Client: The target is an FeS assembly SUF system protein from Ignavibacteriota, possibly just one domain.

Target sequence: MRINYKQQQLIDDLFDHIKKKYPEIILKNLDVSPDDPEHIWINVIADMDEDKEIEMMEYSAELEADLLLDYGYRISIMPENPNAVYC

My starting antibody Fv, numbered sequentially along each chain: VH: QVQLQESGPGLVKPSETLSLTCTVSGGSISDYQWSWIRQPPGKGLEWIGYIRSSGSTNYNPSLKSRVTISVDTAKNQFSLNLNSVTAADTAVYYCARRPVEQDSSGSENRAKAVWGQGTPVTVSS VL: DIVMTQSPLSLPVTPGEPASMSCRSSQSLLGSFGDDKLDWYLQKPGQSPQLLIYLASNRASGVSDRFSGSGSGTNFTLKISRVEAEDVGVYYCMQRLDGPATFGPGTKVDIK

In silico complex, binder last:
Amino acid sequence: MRINYKQQQLIDDLFDHIKKKYPEIILKNLDVSPDDPEHIWINVIADMDEDKEIEMMEYSAELEADLLLDYGYRISIMPENPNAVYC
Amino acid sequence: QVQLQESGPGLVKPSETLSLTCTVSGGSISDYQWSWIRQPPGKGLEWIGYIRSSGSTNYNPSLKSRVTISVDTAKNQFSLNLNSVTAADTAVYYCARRPVEQDSSGSENRAKAVWGQGTPVTVSS
Amino acid sequence: DIVMTQSPLSLPVTPGEPASMSCRSSQSLLGSFGDDKLDWYLQKPGQSPQLLIYLASNRASGVSDRFSGSGSGTNFTLKISRVEAEDVGVYYCMQRLDGPATFGPGTKVDIK
């Protein structure tokens, strides 16, 4: 996976914006979308209830859209909820 | 490369609806913001609104009650409808892709700012 | 709405000499990712606008290095190091921070 200096700066800034508002997230790793090799995933652990996770994802989606529209990079927060129940 | 072309009638009667279409060629409409801008004769540029490929829109508040922007991804087009026009809506209408430039090693795969040539529209009886 | 103002509104120039113009915004244009969301466009006579500078200071592809943008927050400047005849037209600044994008009134550059 190749990430240039500007991409790394934007990755760090996006995570910091989310972390500032949702301090419970923990950075897990970076990944590449299997469907798009230029789409970077920031995998985070998000120990929070479903309503808060939805709010966080909506907040992040607005910032992610700005990253694409202003800088041309697709970068997404990908939450993993350790408390999710699977039926 | 990516080209935008406005199309539609050049003359519209007062109180009717102005309808314009922008056709995108040389690229996909799927990932960007697509805007309409107008310029009355001898005056500056006025932003009308934009649409994302998701269908999400944002309109100039002074026009919001009369404007609708839509996208047709299958036709690679987006459109403007402006209702209840008056002589004040006489202008050259431009479609544009919001500027996205990068100064990284991957610049050849990034969107550039692109404007159509503009289409003059007159509102007259 | 973010109000954009430009000065001067009319800028007579002599080929070969430098030129400078200002743009001001009613509020900071600093984006969430550290860049000011301010673009400069040139509209040559009879043409559609063309992008010169994006995010306050970055030259668009194919734009001469005679053009430079600077400034931050609410104050921005476009400079032309050596004016050429083809630089004639109206220069607009535009903000794209949030809400409705807005243009300045333009600086009309003409040969003296």

What is the site like?

Consultant: It is mostly helical. The target presents L10, L14, H17, L63, L67, L69 and Y71 among acidic D13, E62, D66 and D70. All structures and binding effects here are computed, not measured.

Client: Heavy-chain V100 rests against target L69, and heavy-chain S104 grazes Y73. Is V100->N/S104->D expected to increase affinity?

Consultant: No; a large decrease is expected, with no reliable pose. Polar asparagine may suit L69 poorly, though the edits aren't separated. The starting design remains the current lead.

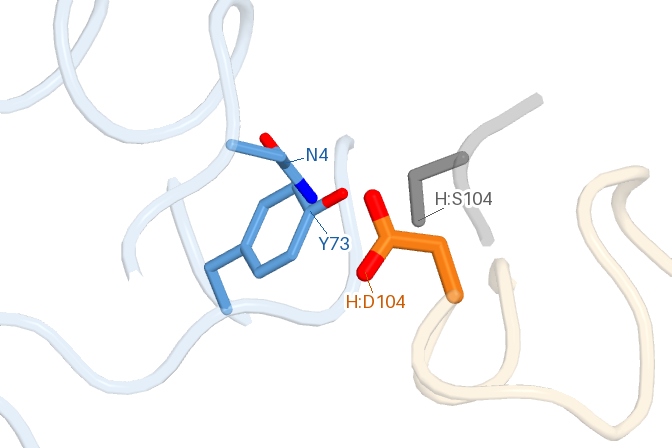
Heavy-chain S104->D near target N4 and Y73, with the old side chain gray, the new orange and the target blue. The close-ups each come from a single predicted structure, whose polar contacts are dashed; the discussion ignores those that don't recur across predictions.

Client: Heavy-chain R98 pairs with target D70. Light-chain D35 hydrogen-bonds to Y71, which light-chain L55 also contacts. Does R98->K/D35->L/L55->I push affinity up or down?

Consultant: Far down, in the prediction, and no dependable pose emerges. Contacts to both D70 and Y71 are disturbed, so no single edit takes the blame.

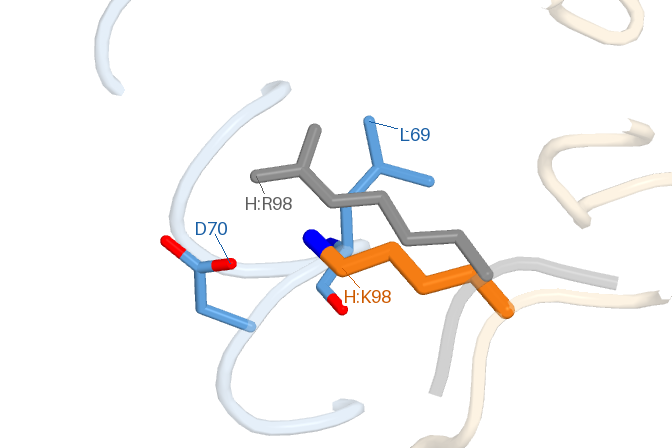
Heavy-chain R98->K near target L69 and D70.

Client: Heavy-chain Q102 and N109, in CDR-H3, make no lasting target contact. Does Q102->K/N109->W leave binding intact?

Consultant: Yes, and predicted binding improves, making this the current lead. W109 lies against target Y71, G72 and Y73 and hydrogen-bonds to Y73, while K102 stays unengaged. The broad ring plausibly helps, but it isn't tested alone.

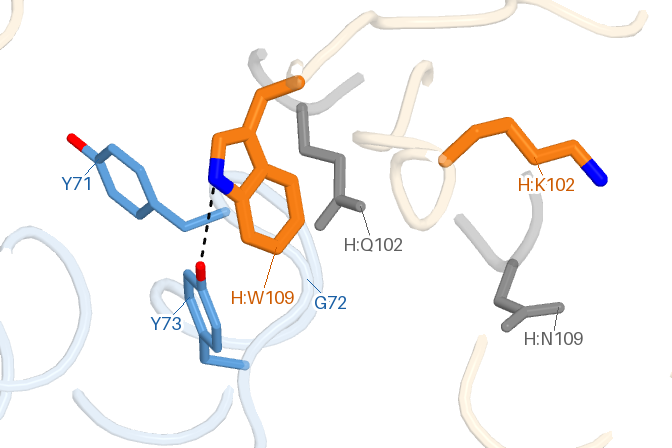
Heavy-chain Q102->K/N109->W with target Y71, G72 and Y73.

Client: Light-chain R96, in CDR-L3, forms a salt bridge with target D70. With R96->H, does the binder hold on any differently?

Consultant: Yes, its modelled hold is far weaker. The pose changes and H96 only brushes target Q9. Shorter and mostly neutral, histidine probably cannot sustain the bridge.

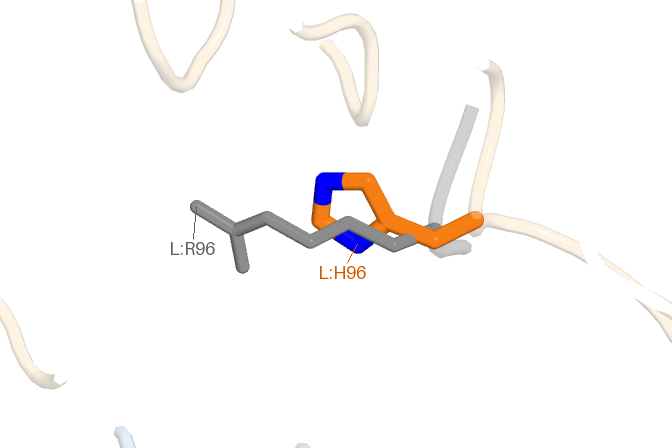
Light-chain R96->H.

Client: Light-chain F33, in CDR-L1, nestles among target L10, D13, L14, L63, L67 and Y71. Is F33->D expected to increase affinity?

Consultant: No; a large decrease is expected, without a credible pose. Burying a negative charge among leucines, beside D13, is likely costly.

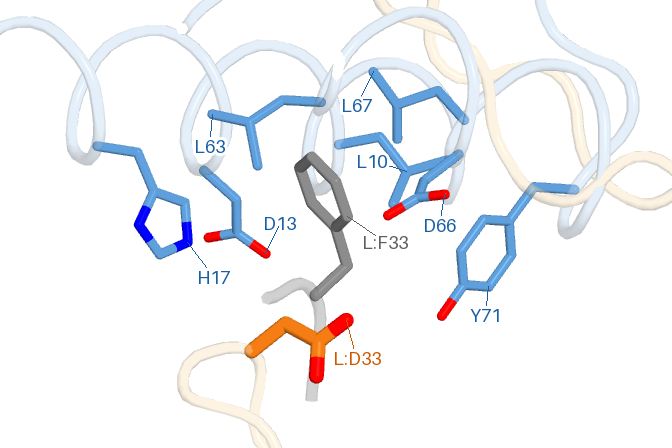
Light-chain F33->D amid target L10, D13, L63, L67 and Y71.

Client: In that same pocket, does light-chain F33->M push affinity up or down?

Consultant: Predicted affinity drops sharply. M33 keeps most neighbors but loses target L63. Despite new heavy-chain contacts with E62 and A65, the light chain loses its hydrogen bond to H17 and bridge to D66. Hydrophobicity alone seems insufficient without the ring's shape.

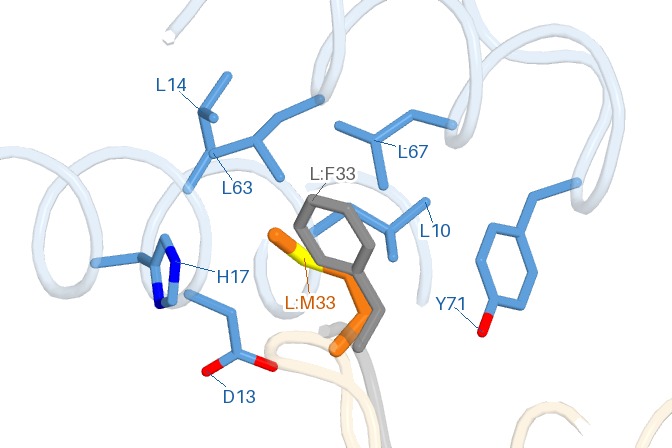
Light-chain F33->M amid target L10, L14, L63, L67 and Y71.

Client: Heavy-chain R52 pairs with target E62, heavy-chain R98 now with D66 and D70, and light-chain R96 with D70. Does R52->P/R98->L/R96->K leave binding intact?

Consultant: No, predicted binding is badly impaired, and the pose is unresolved. Removing these arginines together probably leaves the acidic patch short of partners.

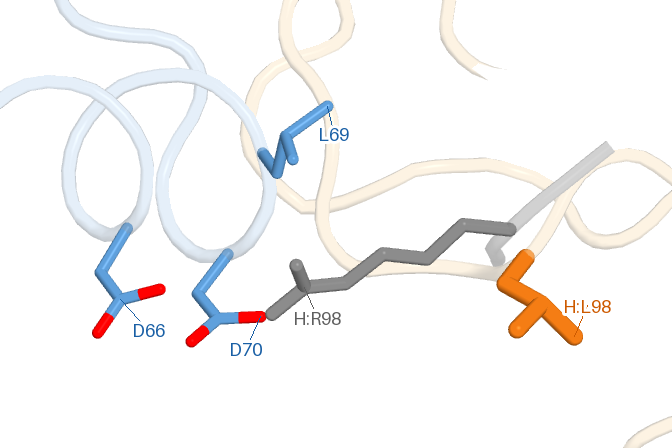
Heavy-chain R98->L near target D66, L69 and D70.

Client: Heavy-chain R98 touches target L69 besides those aspartates. With R98->E alone, does the binder hold on differently?

Consultant: Yes, it is predicted to lose much of its hold, with no settled pose. Glutamate presumably turns attraction to D66 and D70 into repulsion.

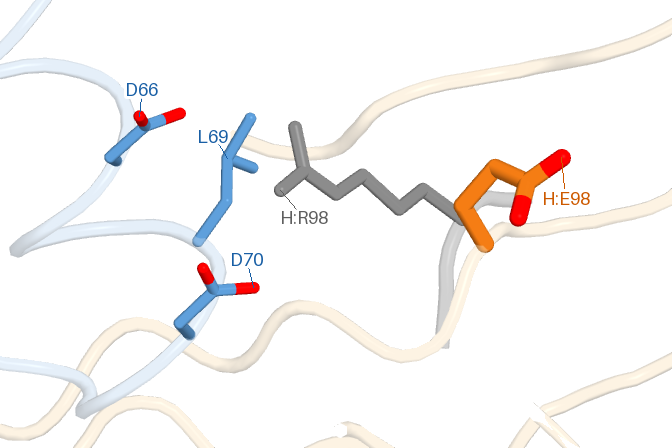
Heavy-chain R98->E near target D66, L69 and D70.

Client: Back to light-chain R96, partner of target D70. Is R96->Y expected to increase affinity?

Consultant: No; a decrease is expected, milder than with histidine. The pose shifts, Y96 merely skims target Q9, and light-chain D35 no longer rests against Y71. Again, the lost salt bridge seems responsible.

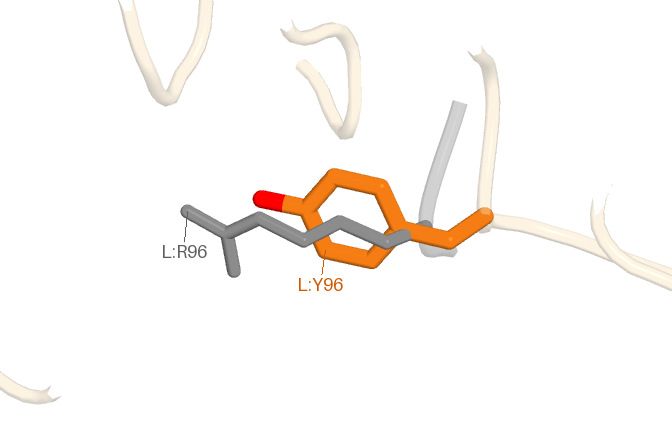
Light-chain R96->Y.

Client: Heavy-chain E101 has no stable contact, light-chain S32 hydrogen-bonds through backbone with target H17, and light-chain F33 fills the leucine pocket. Does E101->Y/S32->H/F33->Q push affinity up or down?

Consultant: Steeply down, as modelled, with no trustworthy pose. Polar glutamine in the pocket is my suspect, though the other edits may contribute.

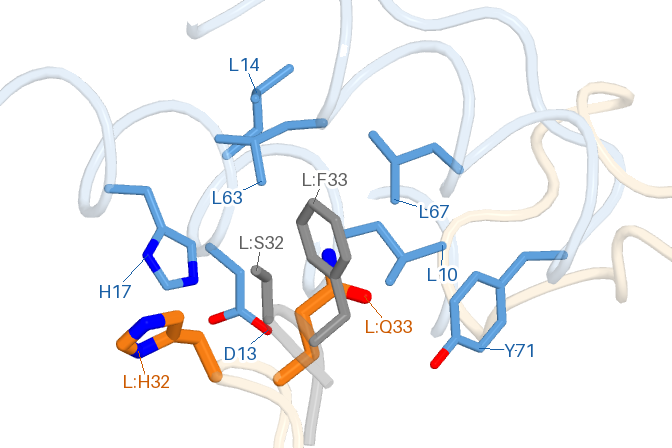
Light-chain S32->H/F33->Q near target L10, L14, H17, L63 and Y71.

Client: Light-chain S32 also leans on target H17. Does S32->K leave binding intact?

Consultant: Yes, and it improves predicted binding, so this becomes the current lead. K32 keeps the H17 contacts and reaches target L63, while heavy-chain R52 gains A65 and heavy-chain S56 hydrogen-bonds to E62. Lysine forms no salt bridge, so its long hydrocarbon stem may be what helps.

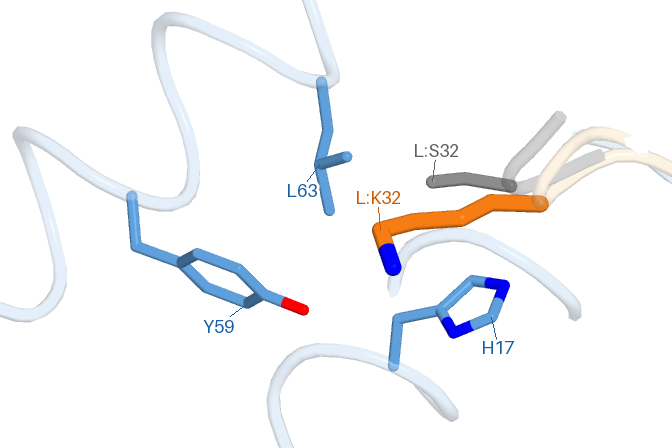
Light-chain S32->K with target H17, Y59 and L63.

Client: Light-chain F33 now touches target H17 along with its pocket. With F33->I, does the binder hold on differently?

Consultant: Yes, the computed hold weakens. I33 retains only target D13 and L63, and heavy-chain R98 loses its D66 bridge, despite some gains elsewhere. The shorter, branched side chain apparently underfills the pocket.

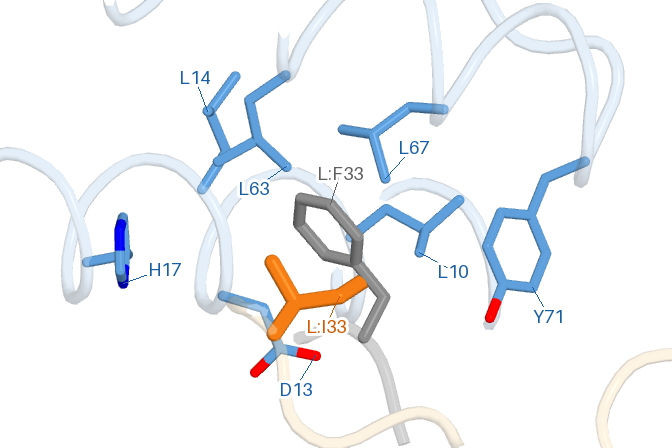
Light-chain F33->I amid target L10, D13, L14, L63 and L67.

Client: Heavy-chain R110, in CDR-H3, has no persistent target contact. Is R110->K expected to increase affinity?

Consultant: No; essentially no change is expected. K110 also stays clear and keeps the charge, which probably explains it. The current lead stands.

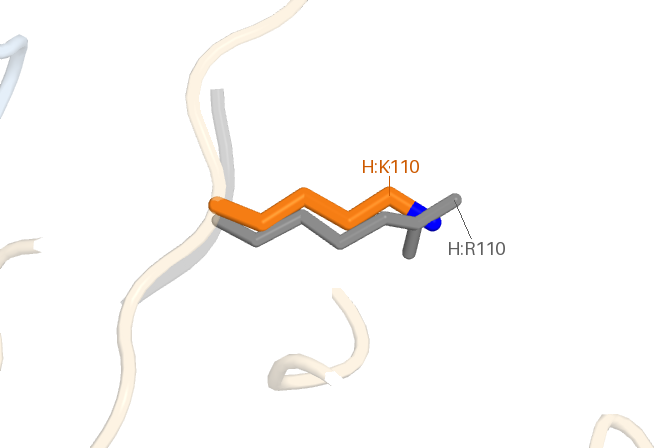
Heavy-chain R110->K.

Client: Heavy-chain Y32 grazes target L69, heavy-chain R98 bridges D66 and D70, and light-chain F33 occupies the pocket. Does Y32->K/R98->Y/F33->Q push affinity up or down?

Consultant: Far down, by prediction, leaving no convincing pose. Losing the salt bridges and the pocket ring together likely matters, but their shares are unknown.

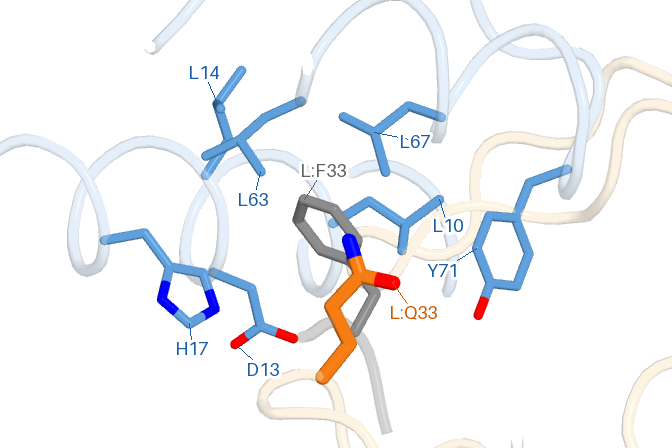
Light-chain F33->Q amid target L10, L14, L63, L67 and Y71.

Client: Heavy-chain R52 now pairs with target E62 and D66, and light-chain D98 sits near the like-charged D66. Does changing both along with the pocket's light-chain F33, as R52->S/F33->Y/D98->I, leave binding intact?

Consultant: No, modelled binding suffers severely, and the placement is uncertain. Any relief from repulsion may be outweighed by lost salt bridges or a hydroxyl crowding the pocket.

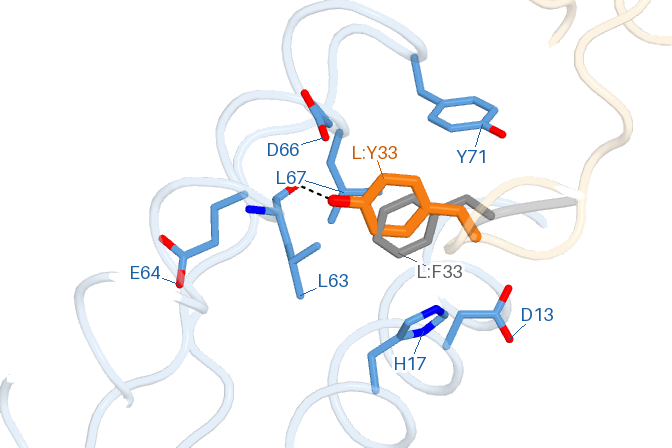
Light-chain F33->Y near target D13, H17, L63, L67 and Y71.

Client: Light-chain L55, in CDR-L2, lies against target D70 and Y71. With L55->N, does the binder hold on differently?

Consultant: Yes, its predicted grip is much weaker. N55 hardly reaches Y71, and heavy-chain R98 loses target D66 and L69. Leucine's nonpolar surface probably steadies this region.

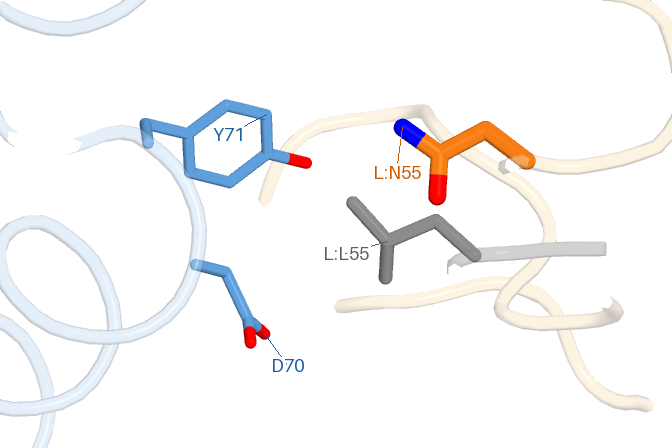
Light-chain L55->N with target D70 and Y71.

Client: Light-chain K37, in CDR-L1, pairs with target D70. Is K37->Y expected to increase affinity?

Consultant: No; a large decrease is expected, with no well-defined pose. A bulky, neutral ring likely suits this acidic spot poorly.

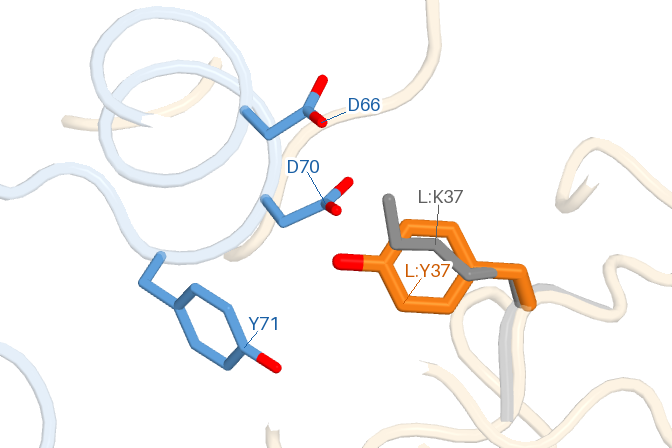
Light-chain K37->Y near target D66, D70 and Y71.

Client: Heavy-chain V100 contacts target L69, while heavy-chain W34 and S104 have no regular contact. Does W34->F/V100->M/S104->D push affinity up or down?

Consultant: Up, in the prediction, giving a new current lead. M100 spans target L69, D70, Y71 and G72, while F34 and D104 stay unengaged. Heavy-chain D31 gains L68, and heavy-chain R98 trades its D66 bridge for a hydrogen bond to L69's backbone. Methionine's reach is a plausible cause, though not isolated. Since S104->D appears here too, V100->N looks the likelier culprit earlier.

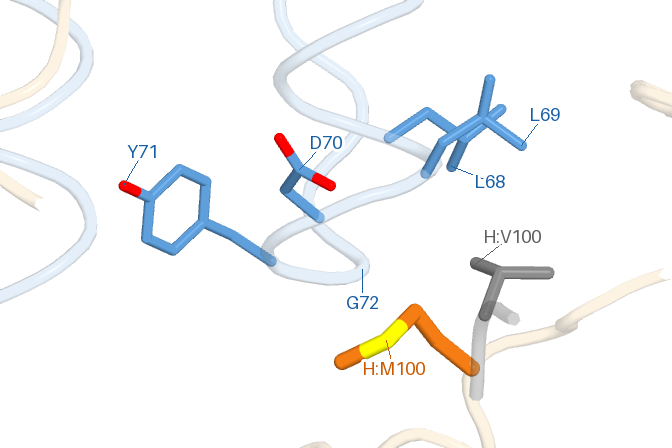
Heavy-chain V100->M with target L68, L69, D70, Y71 and G72.

Client: Which design is best overall?

Consultant: That one, carrying heavy-chain W34->F/V100->M/Q102->K/S104->D/N109->W and light-chain S32->K. It is predicted to bind far better than the start, with a confidently modelled interface. There, heavy-chain K102 also pairs with target E38, heavy-chain D31 with R74, and light-chain D35 with K6.

Final sequences: VH: QVQLQESGPGLVKPSETLSLTCTVSGGSISDYQFSWIRQPPGKGLEWIGYIRSSGSTNYNPSLKSRVTISVDTAKNQFSLNLNSVTAADTAVYYCARRPMEKDDSGSEWRAKAVWGQGTPVTVSS VL: DIVMTQSPLSLPVTPGEPASMSCRSSQSLLGKFGDDKLDWYLQKPGQSPQLLIYLASNRASGVSDRFSGSGSGTNFTLKISRVEAEDVGVYYCMQRLDGPATFGPGTKVDIK

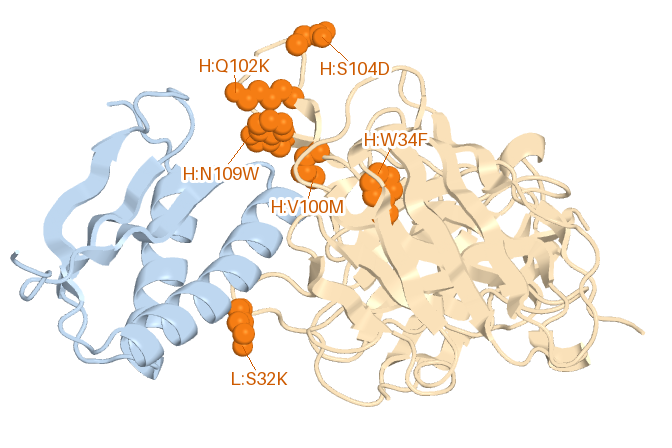
The final complex, target pale blue and binder pale orange, with side chains differing from the start as orange spheres.

Client: So what does this target want from a binder?

Consultant: The predictions favor phenylalanine at light-chain 33, filling the pocket of target L10, L14, L63, L67 and Y71, with lysine at light-chain 32 covering H17 and L63. They favor positive partners for target E62, D66 and D70: heavy-chain R52 and R98, and light-chain K37 and R96. Around target L69 to Y73, they prefer the hydrophobic surface of light-chain L55 and, on evidence from combined edits, heavy-chain M100 and W109, with light-chain D35 hydrogen-bonding to Y71.

They argue against neutralizing or reversing the charges facing D70, putting polar residues at light-chain 55 or probably heavy-chain 100, and replacing the pocket phenylalanine, even with hydrophobic methionine or isoleucine.